Side-chain swaps in a minibinder against an actinomycete anti-sigma factor antagonist

The target is an anti-sigma factor antagonist from Actinomycetes, possibly a single domain of it: MTPDADDRAPNPTEEKAADPLRHVPPPANSHARTRRCGPFTVVEVLGEIDLATAVFAAEHLDAATARPEPDVLVDLRRVDFFDCSGLRVLCRAETRARDRGGRLRIVSDAPRIRRLLRGAGLLDRFAPLAGIPGEDGDAP

The starting design is an 81-residue helical minibinder: SKEEEEALDLVIEVAEEVYESLEDEDKKEEMQEMIDEFKLMRELGIYNNPFVKFVVTFTKKGYSKKAIKDELASLFYEILQ

A model of the two together, with the target as the first chain:
């Protein structure tokens, strides 16, 4: 008899629902901050995202996509610079969200972001939203 | 320019290296289509794409060829999903 189930010790918390505290977003850093917005997890990206700094946005995106069925909005409206390193991080996060049954979309109305996506062949994958659905935060 | 030519040559080099490392035939086909487009751009002297811009920018900033190639390869893998 294999002991595979024998230490079945059904721990009293065996049916463990996802604990919301387990998905507490990382503290804001110089390039990203995360908040809940209704059903969405919003990751606001700021500053310059390049080869040296993409890791700071990736930290927040990895956390945002680590839950089941994530519904993530990456807000690029305040980013000052965004290049292929940013695209790599977006693609990784989108794949992670999709693999968990969720989705990841971006928010931008900047022509430069649209051109970057088009030039990399990613415009269909990341067709930008003009704003966050149902929210117009006025935090200057 | 010569910088842009060299940059696109590096983009193609990395794309071909990624192609050879792939096992999924659909991903290989998608990578081949990108390579064909890069080579056509090279033949036509067209360098206005984000991969060339990335290489030129970070070469001028003093990043090593290895760091730039590693980032490009990672990006191609992520584009292919």
């Amino acid at each position: 008899m294999t002991p595979d189930a024998d230490d079945r010790a059904p721990n009293p918390t065996e049916e463990k629902a996802a604990d919301p505290l387990r998905h507490v977003p990382p503290p804001a850093n110089s390039h990203a901050r995360t908040r809940r917005c209704g059903p969405f997890t919003v990751v606001e990206v700021l500053g310059e995202i390049d080869l040296a700094t993409a890791v700071f946005a990736a930290e927040h995106l990895d956390a945002a996509t680590a839950r089941p069925e994530p519904d993530v909005l990456v807000d690029l409206r305040r980013v000052d610079f965004f290049d292929c390193s940013g695209l790599r991080v977006l693609c990784r996060a989108e794949t992670r969200a999709r693999d968990r049954g969720g989705r990841l979309r971006i928010v931008s109305d900047a022509p430069r972001i649209r051109r970057l996506l088009r030039g990399a062949g990613l415009l269909d994958r990341f067709a930008p939203l003009a704003g966050i659905p149902g929210e117009d935060g006025d935090a200057p | 320019s010569k910088e842009e030519e060299e940059a696109l040559d590096l983009v193609i080099e990395v794309a071909e290296e990624v192609y050879e490392s792939l096992e999924d035939e659909d991903k290989k086909e998608e990578m081949q289509e990108m390579i064909d487009e890069f080579k056509l751009m090279r033949e036509l002297g067209i360098y206005n794409n984000p991969f060339v811009k990335f290489v030129v920018t970070f070469t001028k900033k003093g990043y090593s060829k290895k760091a730039i190639k590693d980032e490009l390869a990672s990006l191609f893998y992520e584009i292919l999903q």

The target site combines nonpolar side chains (Leu51, Cys84, Leu87, Leu116, Ala120, Leu122) with polar and charged ones (Asp50, Asp83, Ser85, Arg88, Arg92, Arg125). The binder faces it with its third and fourth helices and the loop between them. All structures and binding changes here are computed by a model, and none is measured. Each step makes one swap in the baseline, the best design so far, and is compared with it.

Step 1. Leu75, in the binder's fourth helix, rests against the target's Cys84, Leu87 and Arg88. Does Leu75Tyr weaken the predicted interaction?

Result: Yes, it weakens it greatly, and the model cannot place the binder with confidence. This spot probably suits a compact, nonpolar side chain better than a large ring tipped with a hydroxyl.

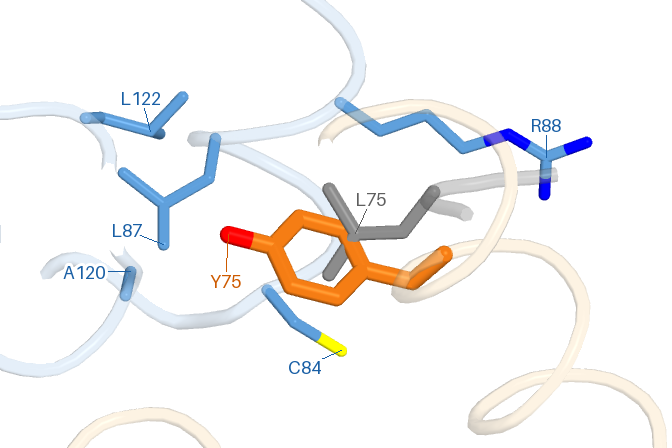
Leu75Tyr near the target's Cys84, Leu87 and Arg88, with the old side chain gray, the new one orange and target residues blue. Here and below, any dashes link polar atoms that lie close in one sampled model; the text follows the consensus of the predictions, so the two can differ.

Step 2. Phe54, in the binder's third helix, lies against the target's Leu51 and Cys84. Is Phe54Ile bad news for predicted binding?

Result: Yes, very bad news, and no reliable binding position emerges. Isoleucine is also hydrophobic, but it is shorter and branches near the backbone, so it may not cover the surface that the flat ring does.

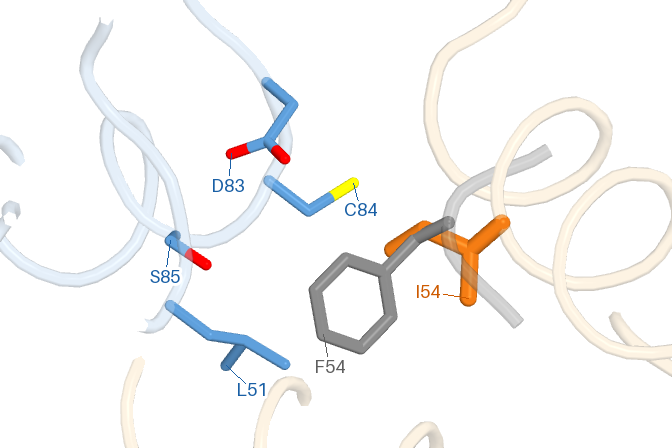
Phe54Ile beside the target's Leu51, Asp83, Cys84 and Ser85.

Step 3. Glu20, in the binder's first helix, has no lasting contact with the target. Does Glu20Asp affect how the binder is modelled to bind?

Result: It seems to: predicted binding improves. Asp20 keeps the negative charge on a shorter side chain and also stays clear of the target, so contacts do not explain the gain. Glu20Asp joins the baseline.

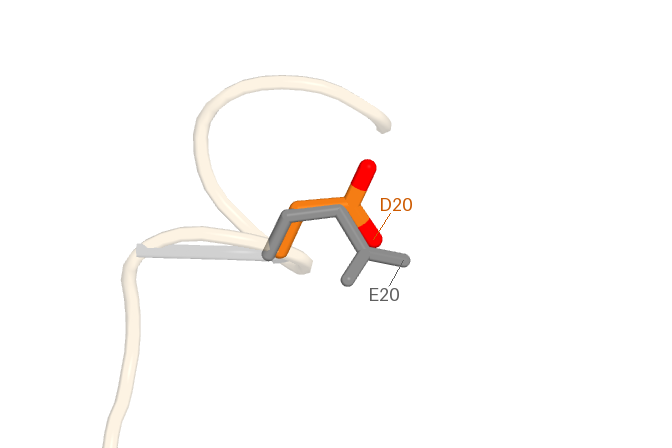
Glu20Asp, with no target residue close enough to draw.

Step 4. Glu3, near the start of the binder's first helix, makes no regular contact with the target. Suppose someone swaps in Glu3Lys. Is that an upgrade for predicted binding?

Result: No, a large downgrade, with the binder's placement left uncertain. No lost contact accounts for it. Negative charge generally stabilizes the start of a helix and could suit this arginine-rich site, so reversing it may hurt indirectly.

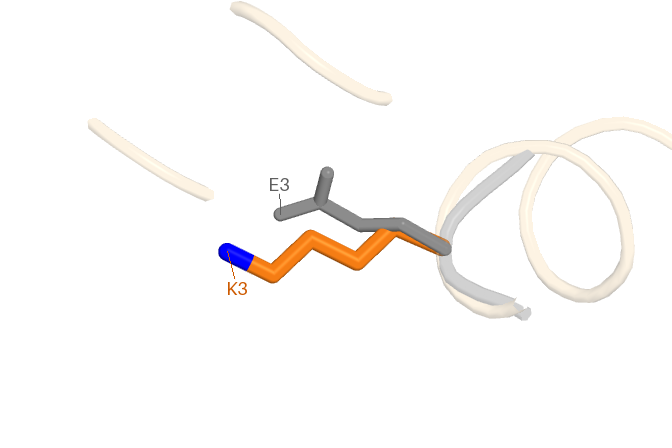
Glu3Lys overlaid on the earlier design's pose, with no target residue within drawing range.

Step 5. Tyr63, in the loop between the binder's third and fourth helices, leans on the target's Leu51. What is the expected affinity change for Tyr63Ile?

Result: A large predicted decrease. Ile63 keeps no stable contact with the target. The binder's Phe54 also loses Leu51, and its Gln81 loses a backbone hydrogen bond to the target's Arg98. These wider losses suggest that the tyrosine helps seat the whole binder.

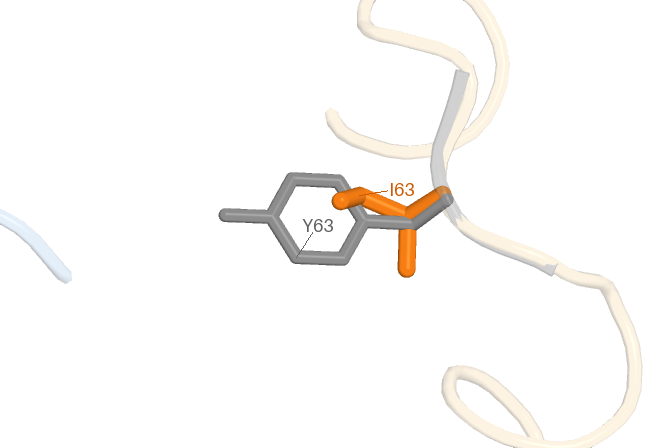
Tyr63Ile, with the old binder overlaid on the new pose and no target residue near enough to draw.

Step 6. Glu71, in the binder's fourth helix, hydrogen-bonds to the target's Ser85 and forms a salt bridge with Arg88, nestling against both. What consequence does Glu71Arg have for predicted binding?

Result: It becomes much weaker, and the model finds no convincing arrangement of the pair. The likely reason is that a positive charge now faces Arg88, turning attraction into repulsion.

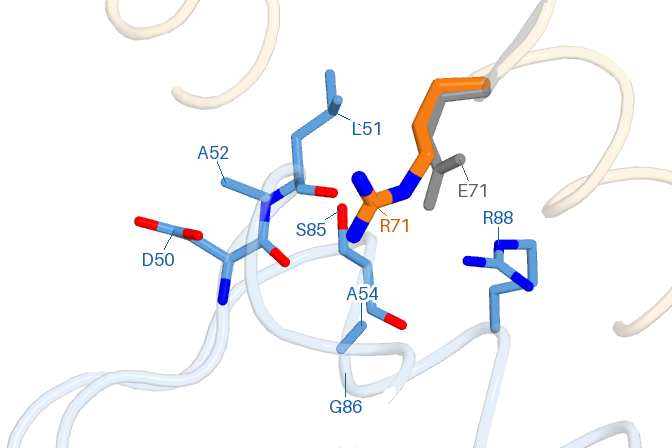
Glu71Arg overlaid on the earlier design's pose, with target residues including Leu51, Ser85 and Arg88.

Step 7. The binder's Leu75 sits against the target's Cys84, Leu87 and Arg88. Does Leu75Asp weaken the modelled interaction?

Result: Yes, severely, and the model settles on no dependable complex. Although Arg88 is nearby, burying a carboxylate beside Cys84 and Leu87 probably costs more than any charge pairing returns. Like tyrosine, aspartate brings polarity and a different shape to a spot that leucine appears to fit.

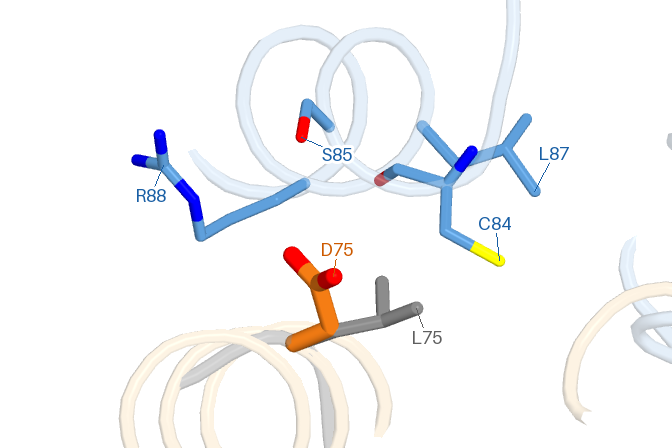
Leu75Asp overlaid on the earlier design's pose, near the target's Cys84, Ser85, Leu87 and Arg88.

Step 8. Gly45, in a binder loop, has no persistent contact with the target. Is Gly45Gln bad news for predicted binding?

Result: No, it is good news. Gln45 does not engage the target either, so the contacts offer no explanation. Replacing a flexible glycine might steady the loop, but that is conjecture. Gly45Gln is carried forward with Glu20Asp.

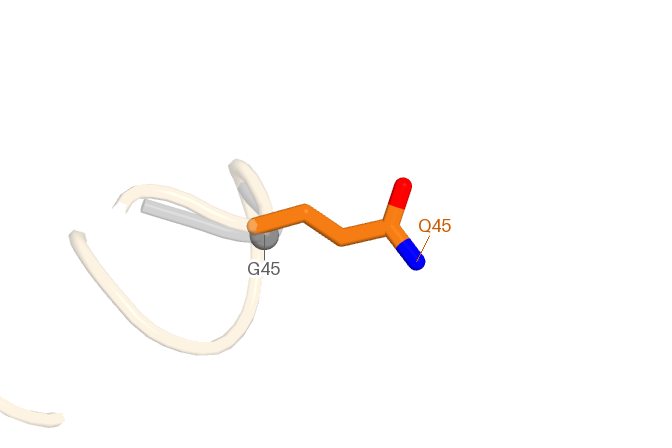
Gly45Gln, with no target residue close enough to show.

Step 9. Glu78, in the binder's fourth helix, lies along the target's Arg92 and makes a backbone hydrogen bond to Arg125. Does Glu78Val affect the computed binding?

Result: It seems to: predicted binding weakens sharply. Val78 keeps the backbone bond but meets the target's Arg88 and Cys91 instead of Arg92, and the binder's Glu71 no longer sits snugly against Ser85. A long acidic side chain probably suits these arginines better, and valine is also a poorer helix former.

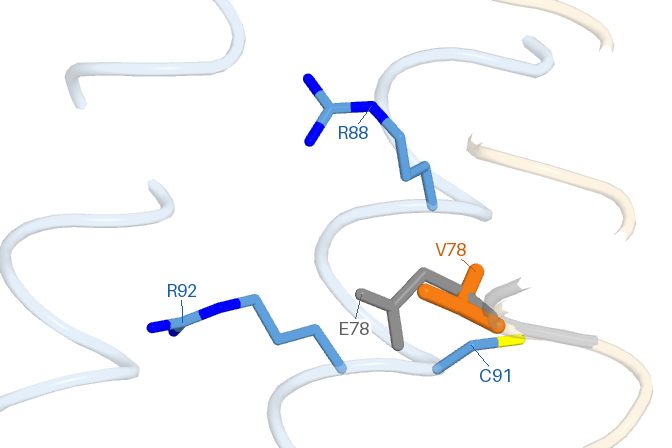
Glu78Val beside the target's Arg88, Cys91 and Arg92.

Step 10. Phe58, in the binder's third helix, presses against the target's Asp50 and Leu51. Suppose someone swaps in Phe58Asn. Is that an upgrade for predicted binding?

Result: Yes, an upgrade, even though Asn58 only grazes the target's Leu51 and Asp83. A small polar amide may be a better neighbor for Asp50 and Asp83 than a bulky hydrophobic ring. Phe58Asn is added to the baseline.

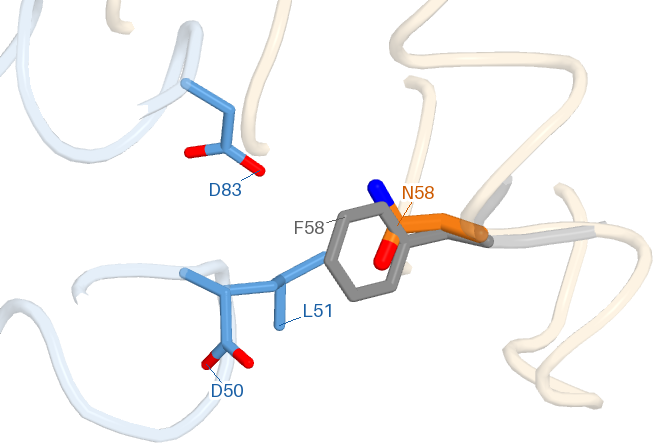
Phe58Asn near the target's Asp50, Leu51 and Asp83.

Step 11. Pro50, in the binder's third helix, touches the target's Leu116, Gly119 and Ala120. What is the expected affinity change for Pro50Leu?

Result: None to speak of is predicted. Leu50 keeps those partners and also reaches the target's Cys84, while the binder's Glu71 loses touch with Leu51. The gain and loss may cancel, and this nonpolar patch seems to accept either side chain. The baseline keeps proline.

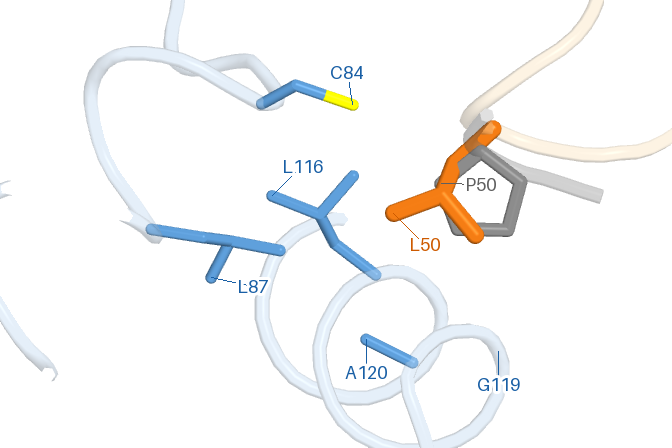
Pro50Leu with the target's Cys84, Leu87, Leu116, Gly119 and Ala120.

Step 12. Ile79, in the binder's fourth helix, rests on the target's Leu122 and makes a backbone hydrogen bond to Arg125. What consequence does Ile79Met have for predicted binding?

Result: Essentially none, and isoleucine stays. Met79 preserves both interactions, presumably because it is also nonpolar and the backbone bond needs no particular side chain.

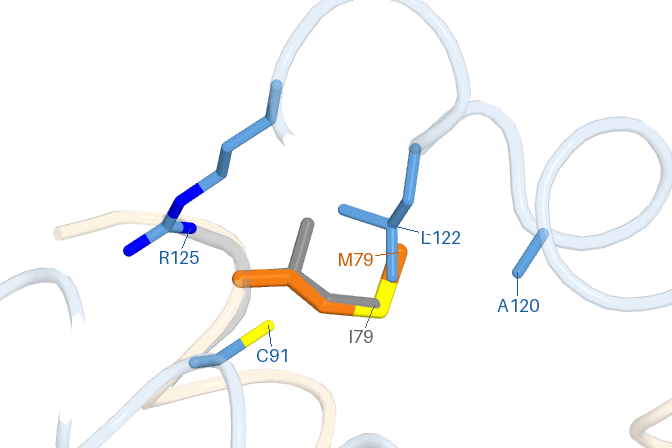
Ile79Met near the target's Cys91, Ala120, Leu122 and Arg125.

Step 13. Phe51, in the binder's third helix, covers the target's Cys84 and Ala120. Does Phe51Asn weaken the predicted interaction?

Result: No, it is essentially unaffected. Asn51 only brushes Cys84, but the binder's Asn49 gains a hydrogen bond to the backbone of the target's Gly119, which may offset the lost packing. The swap is not kept.

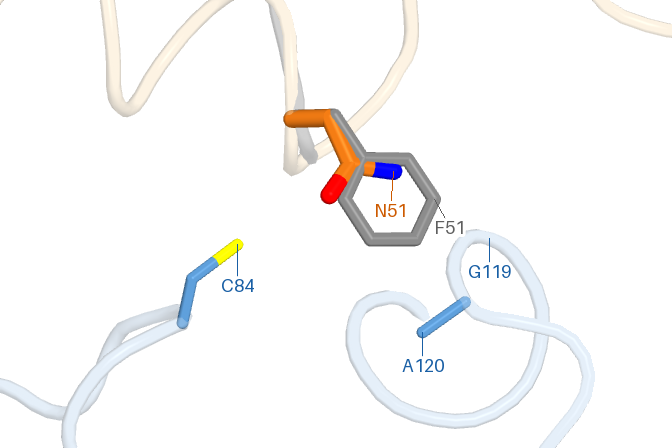
Phe51Asn beside the target's Cys84, Gly119 and Ala120.

Step 14. In the current baseline, Lys61 of the binder's third helix forms a salt bridge with the target's Asp50. Is Lys61His bad news for predicted binding?

Result: No, neither good nor bad, and lysine stays. His61 has no lasting contact with the target, which suggests that the bridge adds little, as is common for charge pairs exposed to water.

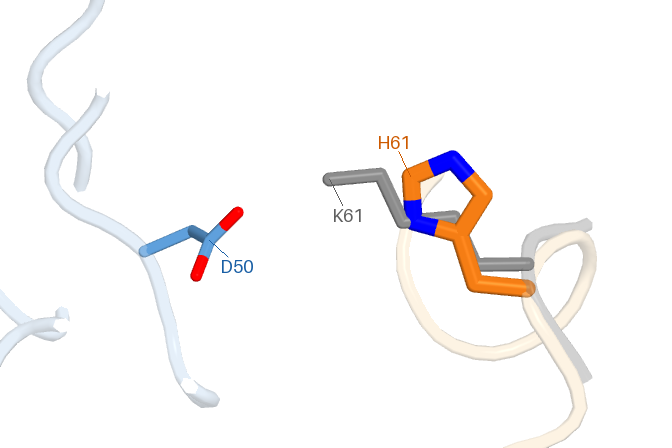
Lys61His near the target's Asp50.

Step 15. The binder's Lys61 still pairs with the target's Asp50. Does Lys61Asn affect the modelled binding?

Result: It doesn't appear to, and the baseline is unchanged. Asn61 also gives up the salt bridge with no replacement contact, supporting the inference that this charge pair is dispensable.

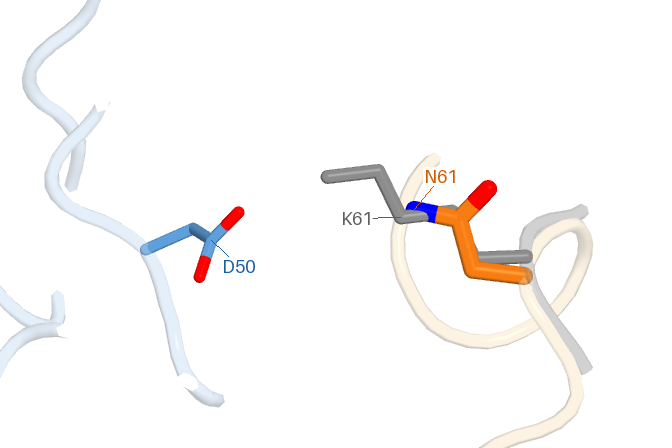
Lys61Asn near the target's Asp50.

Step 16. Ala67, in the binder's fourth helix, makes only glancing contact with the target's Leu51. Suppose someone swaps in Ala67Trp. Is that an upgrade for predicted binding?

Result: No, a steep downgrade, and the docking becomes uncertain. Light contact need not mean spare room, and tryptophan's large ring system probably crowds the target loop carrying Leu51.

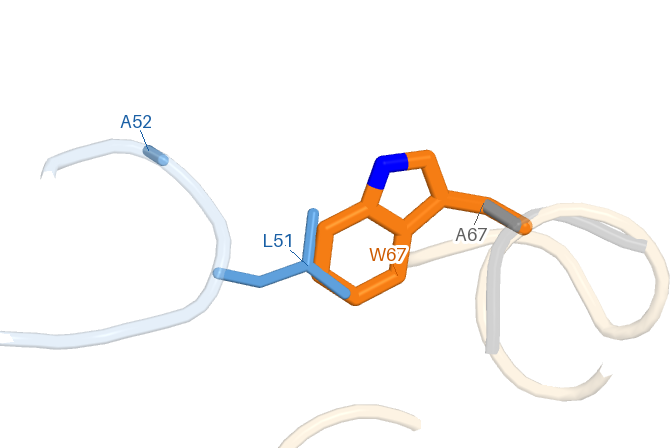
Ala67Trp overlaid on the earlier design's pose, beside the target's Leu51 and Ala52.

Step 17. The binder's Leu75 remains against the target's Cys84, Leu87 and Arg88. What is the expected affinity change for Leu75His?

Result: A large predicted decrease, with no trustworthy placement of the binder. Tyrosine, aspartate and histidine differ in size and charge, yet all are more polar than leucine and none has its shape. The position appears to need close aliphatic packing.

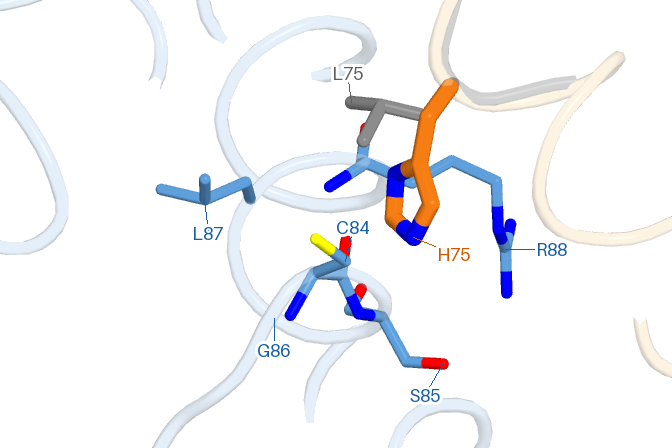
Leu75His overlaid on the earlier design's pose, with target residues including Cys84, Leu87 and Arg88.

The best design carries Glu20Asp, Gly45Gln and Phe58Asn. It is predicted to bind far better than the starting design, with a confidently modelled interface. Its sequence is: SKEEEEALDLVIEVAEEVYDSLEDEDKKEEMQEMIDEFKLMRELQIYNNPFVKFVVTNTKKGYSKKAIKDELASLFYEILQ

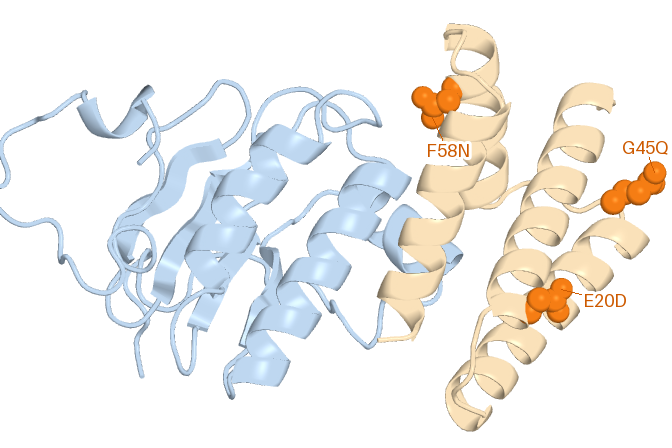
The final complex, with the target pale blue, the binder pale orange and the side chains that differ from the start as orange spheres.

For this target, the predictions favor a binder with leucine at position 75 against the target's Cys84 and Leu87, and with the aromatic rings of Phe54 by Cys84 and Tyr63 by Leu51. They favor glutamates at binder positions 71 and 78, the first engaging the target's Ser85 and Arg88 and the second lying along Arg92. Binder position 67 seems to need a small side chain, and position 58, near the target's aspartates, does better with polar asparagine than with phenylalanine.

Other binder positions are more forgiving in the model: 50 accepts proline or leucine, 79 isoleucine or methionine, and 51 phenylalanine or asparagine, while 61 can do without its salt bridge. Away from the interface, the predictions favor Asp20 and Gln45 and disfavor lysine at position 3, for reasons the contacts do not reveal. At the interface, they argue against polar side chains at 75, isoleucine in place of the rings at 54 and 63, positive charge at 71, valine at 78 and bulk at 67.